Minibinder designs against a Kytococcus LytR/CpsA/Psr regulator domain

The target was the LytR/CpsA/Psr regulator C-terminal domain-containing protein from Kytococcus.

Target sequence: MHHARLAATTTAVLLAATTLSACGSLGHEAKYPQDPVPGHCDDWGELHSPDRATVQVSVLNNGAGAGAAATAAREFEARGFTVLTTGNESDDAPRDATVVRYGPMGLTAARTVAQQIEGARMLRDERRNPSVDVVLGNSFEQLARQPAATPDQVRMNVFNTTSAVGRAGETAQAMRDRGFTVDKVGNDPEKKWYPDDTAIIRHGAASEPMARTVAAQVPGARLSDDGRTDRTVDLVLGAKFETVNEDYTEPEAVPEAKEGGRIGCE

Starting binder: MKEKILEVFARIVALIPKLSEDDQEEVEDQFKYLIMALEWVLKMKDEEEKKREYEKLLKNAEDSEKYAKEKIKKFEEES

Predicted complex (target, then binder):
């Protein structure tokens, strides 16, 4: 019995290694889920989204306004994607719709990227790598707005600029009770006076969804993009601040963008 | 109302040297905001709003004084 268990364990390990090697050998062109056969536009089912940091994107301008590729590329980076290049499309006629080009290895990457732009269409090409091109069309204005973050996704600071003692500490505790992570609490290090504000939510592009959830807790808060590149948010209490909402308040709902599907499907 | 606020301010100033170094910085920052708030209230034109802001400022000043006293007590007990 003892030797039979060891033999079975060794066999299972060898089979797992063999299947991984076989998948690697057999699947160097098809390691990713394949697109349906042309003319078969079925739902792709339960494809798992890749880690965005592994998704390599090139952003190409094809009829969008000047600077659109650079602006979109910064937003893709803020959303956690890896941007390879930006530039102009030279090989394709302008289209109204934005097109996400991908090869056989890039299906899940392309789907994730297309979801950042309402109605983006997907076009399979023959590239032999998993990278994705985003070809911005004539009608492109901006990436779709992301849904607001949930409290457990938020790392924030709470800073006081009010004349009231302990206001930042009390507010930080109220935010922690709602599931937010509050790191720094105290007087505002920028030492500015905000006589006309209830609260200011400082954030960058990467933390905008988090900022919206924080702002929902404080009626009258205004968002202020301070150019930070990390995902943190500062809740800065202004002179008119009294308290956060009595109970957790859902931010305004923003539905996830829907890609327009693959070119050649209806 | 100004006179009451300034009396509280004077008491806060007298408490600051008794605080720990870290607590001095914190209470000094609170005091700067109290001064800015008073200057802002003095410039207000709407008398009803000004009265409300004076009352709020007086309370905030008294709370800052209480906070400083509590911190002094802790500092003296730990020292």
């Amino acid at each position: 019995m003892h030797h039979a268990r060891l033999a079975a364990t060794t066999t299972a390990v060898l089979l797992a290694a063999t299947t991984l090697s076989a998948c690697g050998s057999l699947g160097h062109e098809a390691k990713y889920p394949q697109d349906p056969v042309p003319g078969h536009c079925d739902d792709w089912g339960e494809l798992h989204s890749p880690d965005r940091a592994t998704v390599q994107v090139s952003v190409l301008n094809n009829g969008a306004g000047a600077g659109a590729a650079a602006t979109a590329a910064r937003e893709f980076e803020a959303r956690g994607f890896t941007v390879l290049t930006t530039g102009n499309e030279s090989d394709d006629a302008p289209r109204d719709a934005t097109v996400v080009r991908y090869g056989p290895m890039g299906l899940t990457a392309a789907r994730t990227v297309a979801q950042q732009i309402e109605g983006a269409r997907m076009l399979r090409d023959e590239r032999r790598n998993p990278s994705v091109d985003v070809v911005l069309g004539n009608s492109f204005e901006q990436l779709a707005r992301q849904p607001a973050a949930t409290p457990d996704q938020v790392r924030m600071n709470v800073f006081n600029t009010t004349s009231a003692v302990g206001r930042a500490g009390e507010t930080a505790q109220a935010m922690r009770d709602r599931g937010f992570t509050v790191d720094k609490v105290g007087n505002d290090p920028e030492k500015k006076w905000y006589p006309d504000d209830t609260a200011i939510i400082r954030h960058g592009a990467a933390s905008e969804p988090m900022a919206r959830t924080v702002a929902a807790q404080v009626p009258g808060a205004r968002l202020s993009d301070d150019g930070r590149t990390d995902r943190t948010v500062d809740l800065v209490l202004g002179a008119k601040f009294e308290t956060v909402n009595e109970d957790y308040t859902e931010p305004e709902a923003v539905p996830e963008a829907k890609e327009g599907g693959r070119i050649g499907c209806e | 109302m100004k006179e009451k606020i300034l009396e509280v301010f004077a008491r806060i100033v007298a408490l600051i040297p008794k605080l720990s170094e870290d607590d001095q910085e914190e209470v000094e920052d609170q005091f700067k905001y109290l001064i800015m708030a008073l200057e802002w209230v003095l410039k207000m034109k709407d008398e009803e709003e000004k009265k409300r802001e004076y009352e709020k400022l007086l309370k905030n000043a008294e709370d800052s004084e209480k906070y400083a006293k509590e911190k002094i007590k802790k500092f003296e007990e730990e020292s």

All structures and binding changes described here were predicted by a model for each variant, not measured.

The first mutant combined E26D and D29F in the binder's helix 2 with N60M in helix 3. E26 had grazed target N187, D29 had rested against N187 and formed a salt bridge with target K191, and N60 had hydrogen-bonded to target S163 while touching A164. In predicted binding, this was a large step backward from the starting baseline. The model could not place the binder reliably. Removing two polar interactions and adding a bulky ring may have been too much, but no single swap could be blamed.

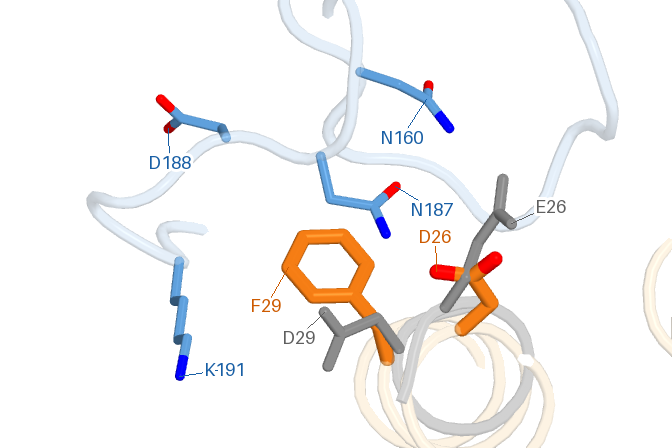
D29F and E26D near target N160, N187, D188 and K191, with old side chains in gray, new ones in orange and target residues in blue. Here and below, any dashes link polar atoms that lie close in one sampled model; the description keeps to bonds found in a majority of the models.

The next mutant carried M36Y and A37P in helix 2 and K56S in helix 3. M36 had lain against target W193, A37 had brushed S163 and W193, and K56 had paired with target E242. It was predicted to bind much more loosely, and no dependable arrangement emerged. Proline disrupts helical hydrogen bonding, which made A37P a reasonable suspect, though it was not isolated.

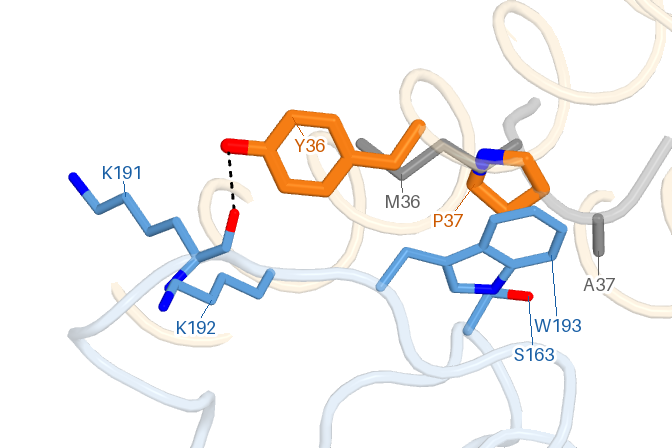
M36Y and A37P beside target S163, K191, K192 and W193.

A37G alone removed the methyl group that had lightly touched target S163 and W193. This variant was expected to lose affinity, and its position on the target was uncertain. Glycine probably made helix 2 more flexible while offering the target no side chain.

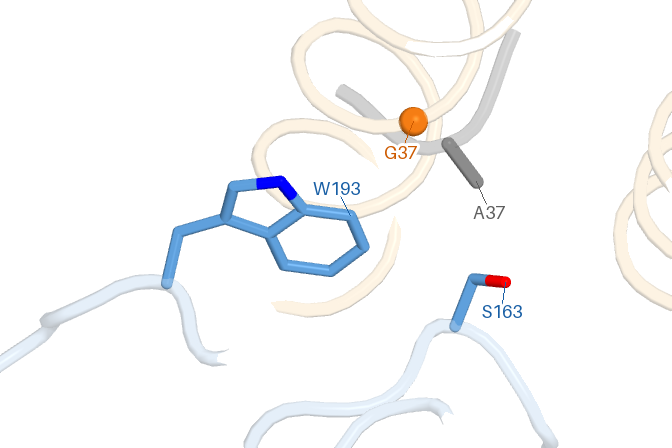
A37G with target S163 and W193.

D29T replaced the aspartate that contacted target N187 and bridged to K191. Predicted affinity increased, and this became the baseline. T29 stayed against N187 without the salt bridge, so that charge pair was dispensable. Threonine's compact, partly nonpolar side chain may have fitted the target's strand better.

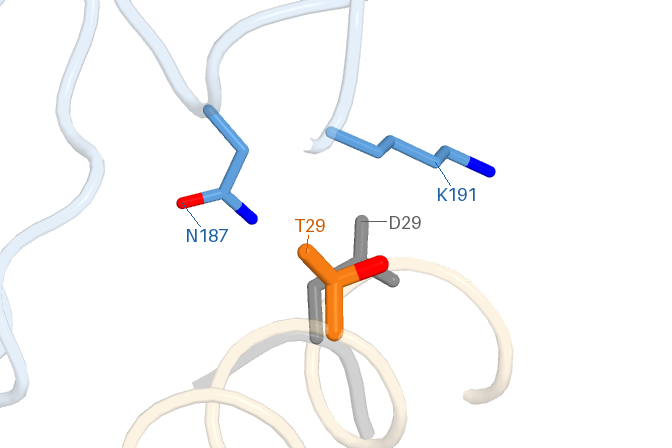
D29T with target N187 and K191.

E25R reversed the charge of a helix 2 glutamate that formed a salt bridge with target K191 in this baseline. The change hurt modelled binding and was dropped. R25 found no lasting partner, and binder Q30 lost contact with target V165. A positive charge near the lysine likely replaced attraction with repulsion.

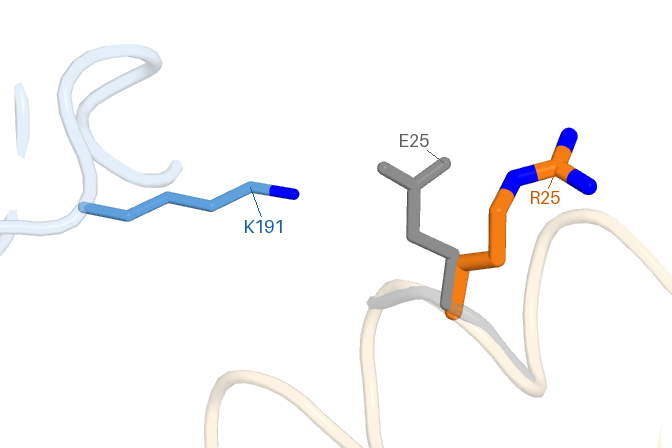
E25R with target K191.

E26L put a hydrophobic side chain where glutamate had only skimmed target N187. For predicted binding, it was neither a gain nor a loss, and the baseline stood. Leucine skimmed N187 too, suggesting that neither residue contributed much.

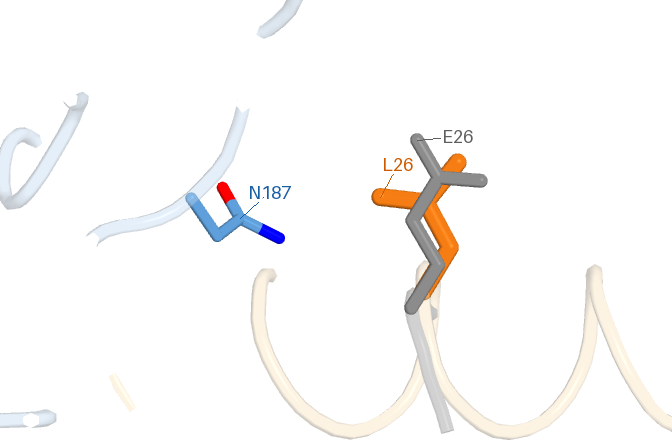
E26L with target N187.

Another mutant brought together E26D, M36N and A37H, all in helix 2. E26 had little contact with target N187, while M36 and A37 both leaned on target W193. The model had it binding more tightly, and all three swaps were carried forward. D26 hydrogen-bonded to N187, N36 stayed against W193, and H37 both touched and hydrogen-bonded to target S163. Binder Y33 shifted from W193 to S163. The new hydrogen bonds plausibly suited this polar surface, but credit could not be divided, and E26D had also been in the first mutant.

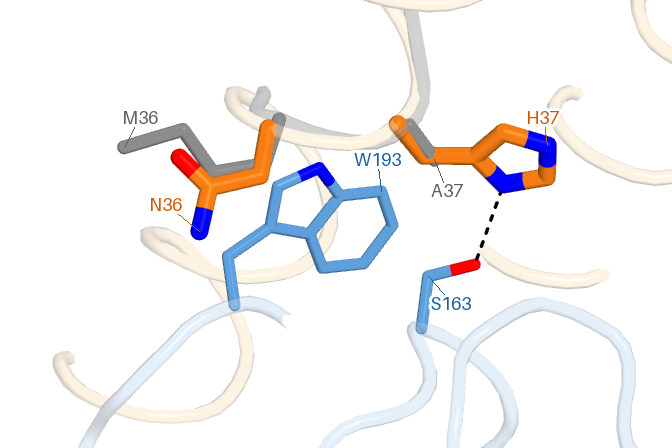
A37H and M36N with target S163 and W193.

Y33F removed the hydroxyl from the helix 2 ring that lay along target loop residues T161, T162 and S163. The variant was predicted to gain affinity and became the baseline. F33 touched N160, T161, T162, N187 and K191, spanning the target's strands and loops. Binder T29 also reached K191, while K56 lost its salt bridge to target E242. Without a hydroxyl to accommodate, the ring could apparently settle more snugly between these residues.

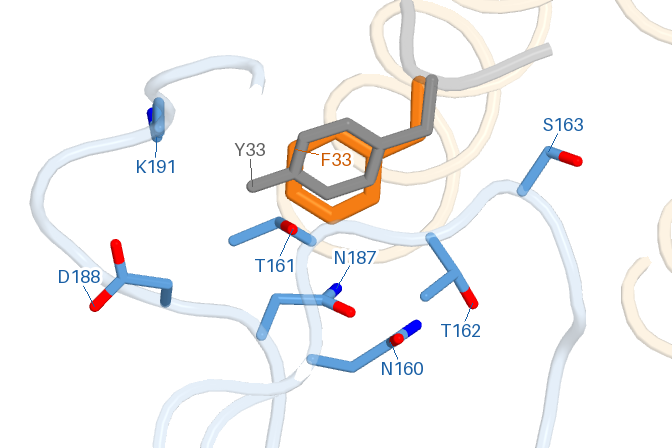
Y33F among target N160, T161, T162, S163, N187, D188 and K191.

S64T added a methyl group to a helix 3 serine at the fringe of target S163 and V165. Computed affinity was essentially maintained, and the swap was not kept. T64 did settle against V165, but this small nonpolar contact seemed to add little.

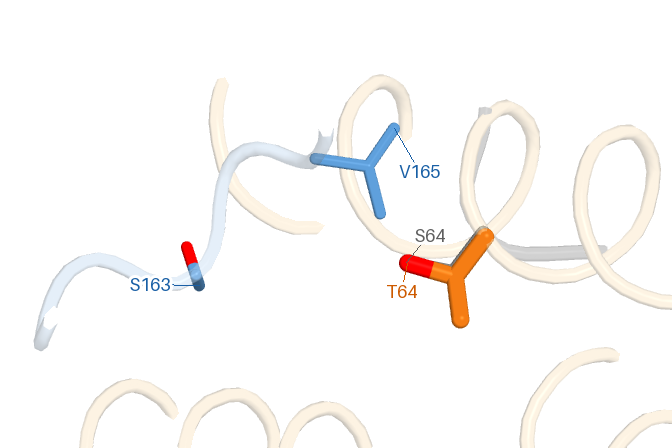
S64T with target S163 and V165.

E25V, F33Y and L57M were then tried together. E25 had no persistent contact at this stage, F33 touched target N160, T161, T162, N187 and K191, and L57 in helix 3 grazed S163. The combination badly hurt predicted binding and was set aside. Neither V25 nor M57 engaged the target steadily. Y33 hydrogen-bonded to the backbone of target D188 but left N160 and K191, and binder T29 also lost K191. This agreed with the earlier preference for phenylalanine, although the other swaps may have shared in the loss.

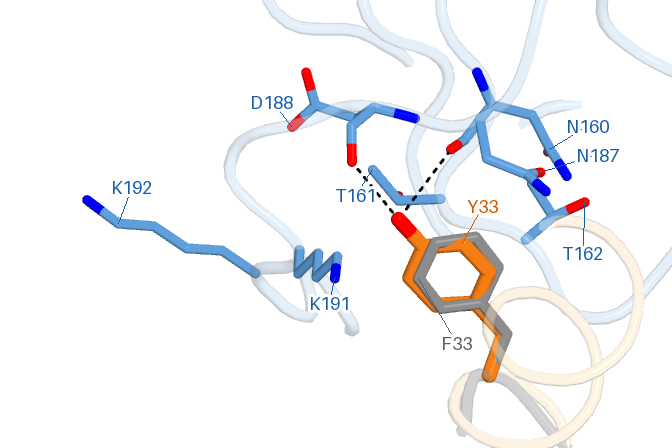
F33Y among target N160, T161, T162, N187, D188, K191 and K192.

H37Q replaced the histidine that hydrogen-bonded to target S163 and pressed against both S163 and W193. In modelled binding, it was a large step backward. Q37 kept the hydrogen bond and the W193 contact but no longer sat snugly on S163, which binder F33 now touched. A hydrogen bond alone was evidently insufficient, and histidine's flat, rigid ring probably filled this spot better than a flexible amide.

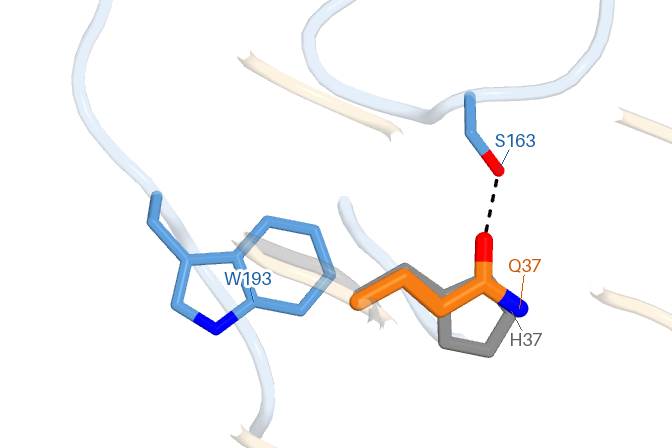
H37Q with target S163 and W193.

W40D exchanged a helix 2 tryptophan, which rested on target W193 and P195, for a small acid. This mutant was predicted to bind more tightly and became the baseline. D40 kept contact with W193 and hydrogen-bonded to it, plausibly through the indole NH. Binder Q30 gained a hydrogen bond to target N160, and F33 moved off N160 and T162 to reach W193. Shedding the bulky ring may have let the whole helix reseat.

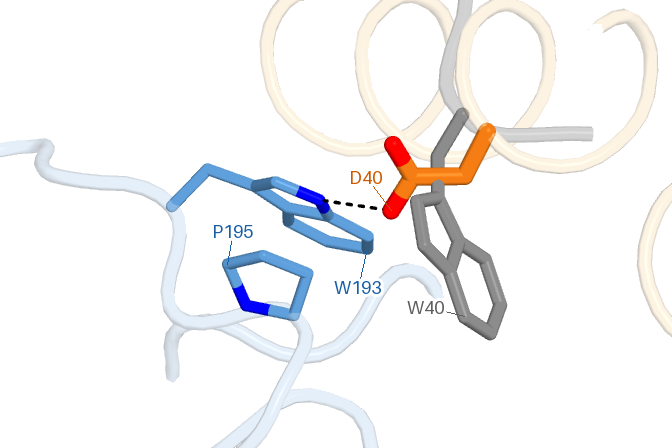
W40D with target W193 and P195.

N36T in helix 2 came with N60D and S64G in helix 3. N36 had touched target W193, N60 had hydrogen-bonded to S163 and lain against S163 and A164, and S64 had brushed S163 and V165. The variant was expected to lose much of its affinity, so the baseline held. T36 and D60 kept their predecessors' contacts, G64 still grazed V165, and binder F33 traded target N187 for T162. These modest shifts did not explain so large a drop. A helix-weakening glycine or a new charge at the interface were possible causes.

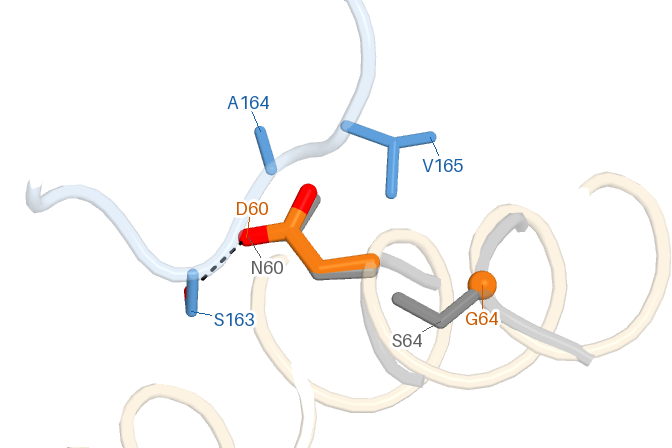
N60D and S64G with target S163, A164 and V165.

D26L, T29S and F33L were combined along helix 2. D26 had hydrogen-bonded to target N187, T29 had touched N187 and K191, and F33 had contacted T161, N187, K191 and W193. Predicted affinity decreased sharply, and the swaps were dropped. L26 only grazed N187, S29 hydrogen-bonded to it, and L33 reached just T161 and T162. Binder E25 lost a salt bridge it had regained with K191, and Q30 lost hydrogen bonds to target N160 and the T162 backbone. Leucine at 26 had been neutral earlier, but it now displaced a hydrogen-bonding residue. Together the swaps seemed to loosen this whole stretch.

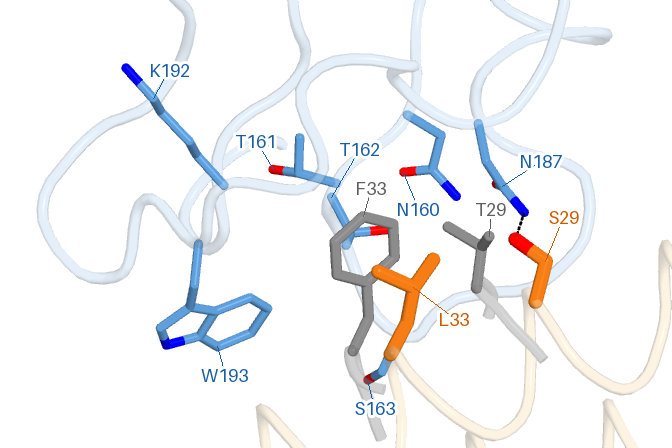
F33L and T29S among target N160, T161, T162, S163, N187, K192 and W193.

The best design overall was the baseline carrying E26D, D29T, Y33F, M36N, A37H and W40D. It was predicted to bind far better than the start, with a confidently modelled interface.

Final binder: MKEKILEVFARIVALIPKLSEDDQEDVETQFKFLINHLEDVLKMKDEEEKKREYEKLLKNAEDSEKYAKEKIKKFEEES

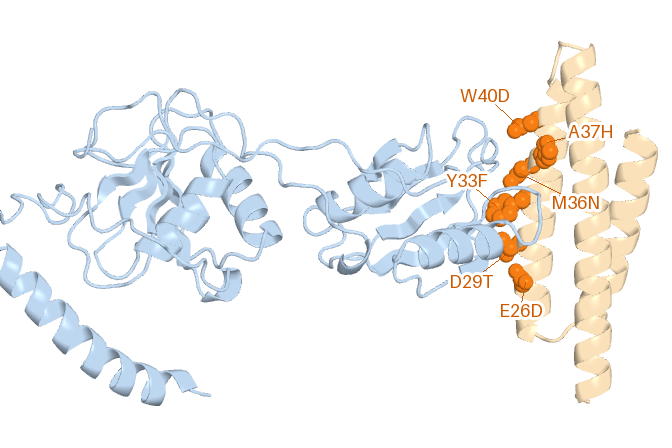
The whole final complex, with the target in pale blue, the binder in pale orange and side chains that differ from the start as orange spheres.

The predictions favored an interface carried by binder helix 2, with mostly compact polar side chains around two rings. Single swaps supported phenylalanine at 33 between target T161, N187, K191 and W193, histidine at 37 against S163 and W193, threonine at 29 against N187, and aspartate at 40 beside W193. Binder D26 at target N187 and N36 at W193 belonged to the best design but were never isolated. Unchanged binder residues completed the surface: E25 paired with target K191, Q30 hydrogen-bonded to N160 and the backbone of T162 and S163, L34 and N60 met S163, and Y67 lay on V165.

The predictions disfavored arginine at binder position 25, tyrosine at 33, glycine or glutamine at 37 and tryptophan at 40, while proline at 37 remained suspect. The starting salt bridges from D29 and K56 appeared expendable. On this target, the fit of a side chain seemed to matter more than added bulk or a lone hydrogen bond.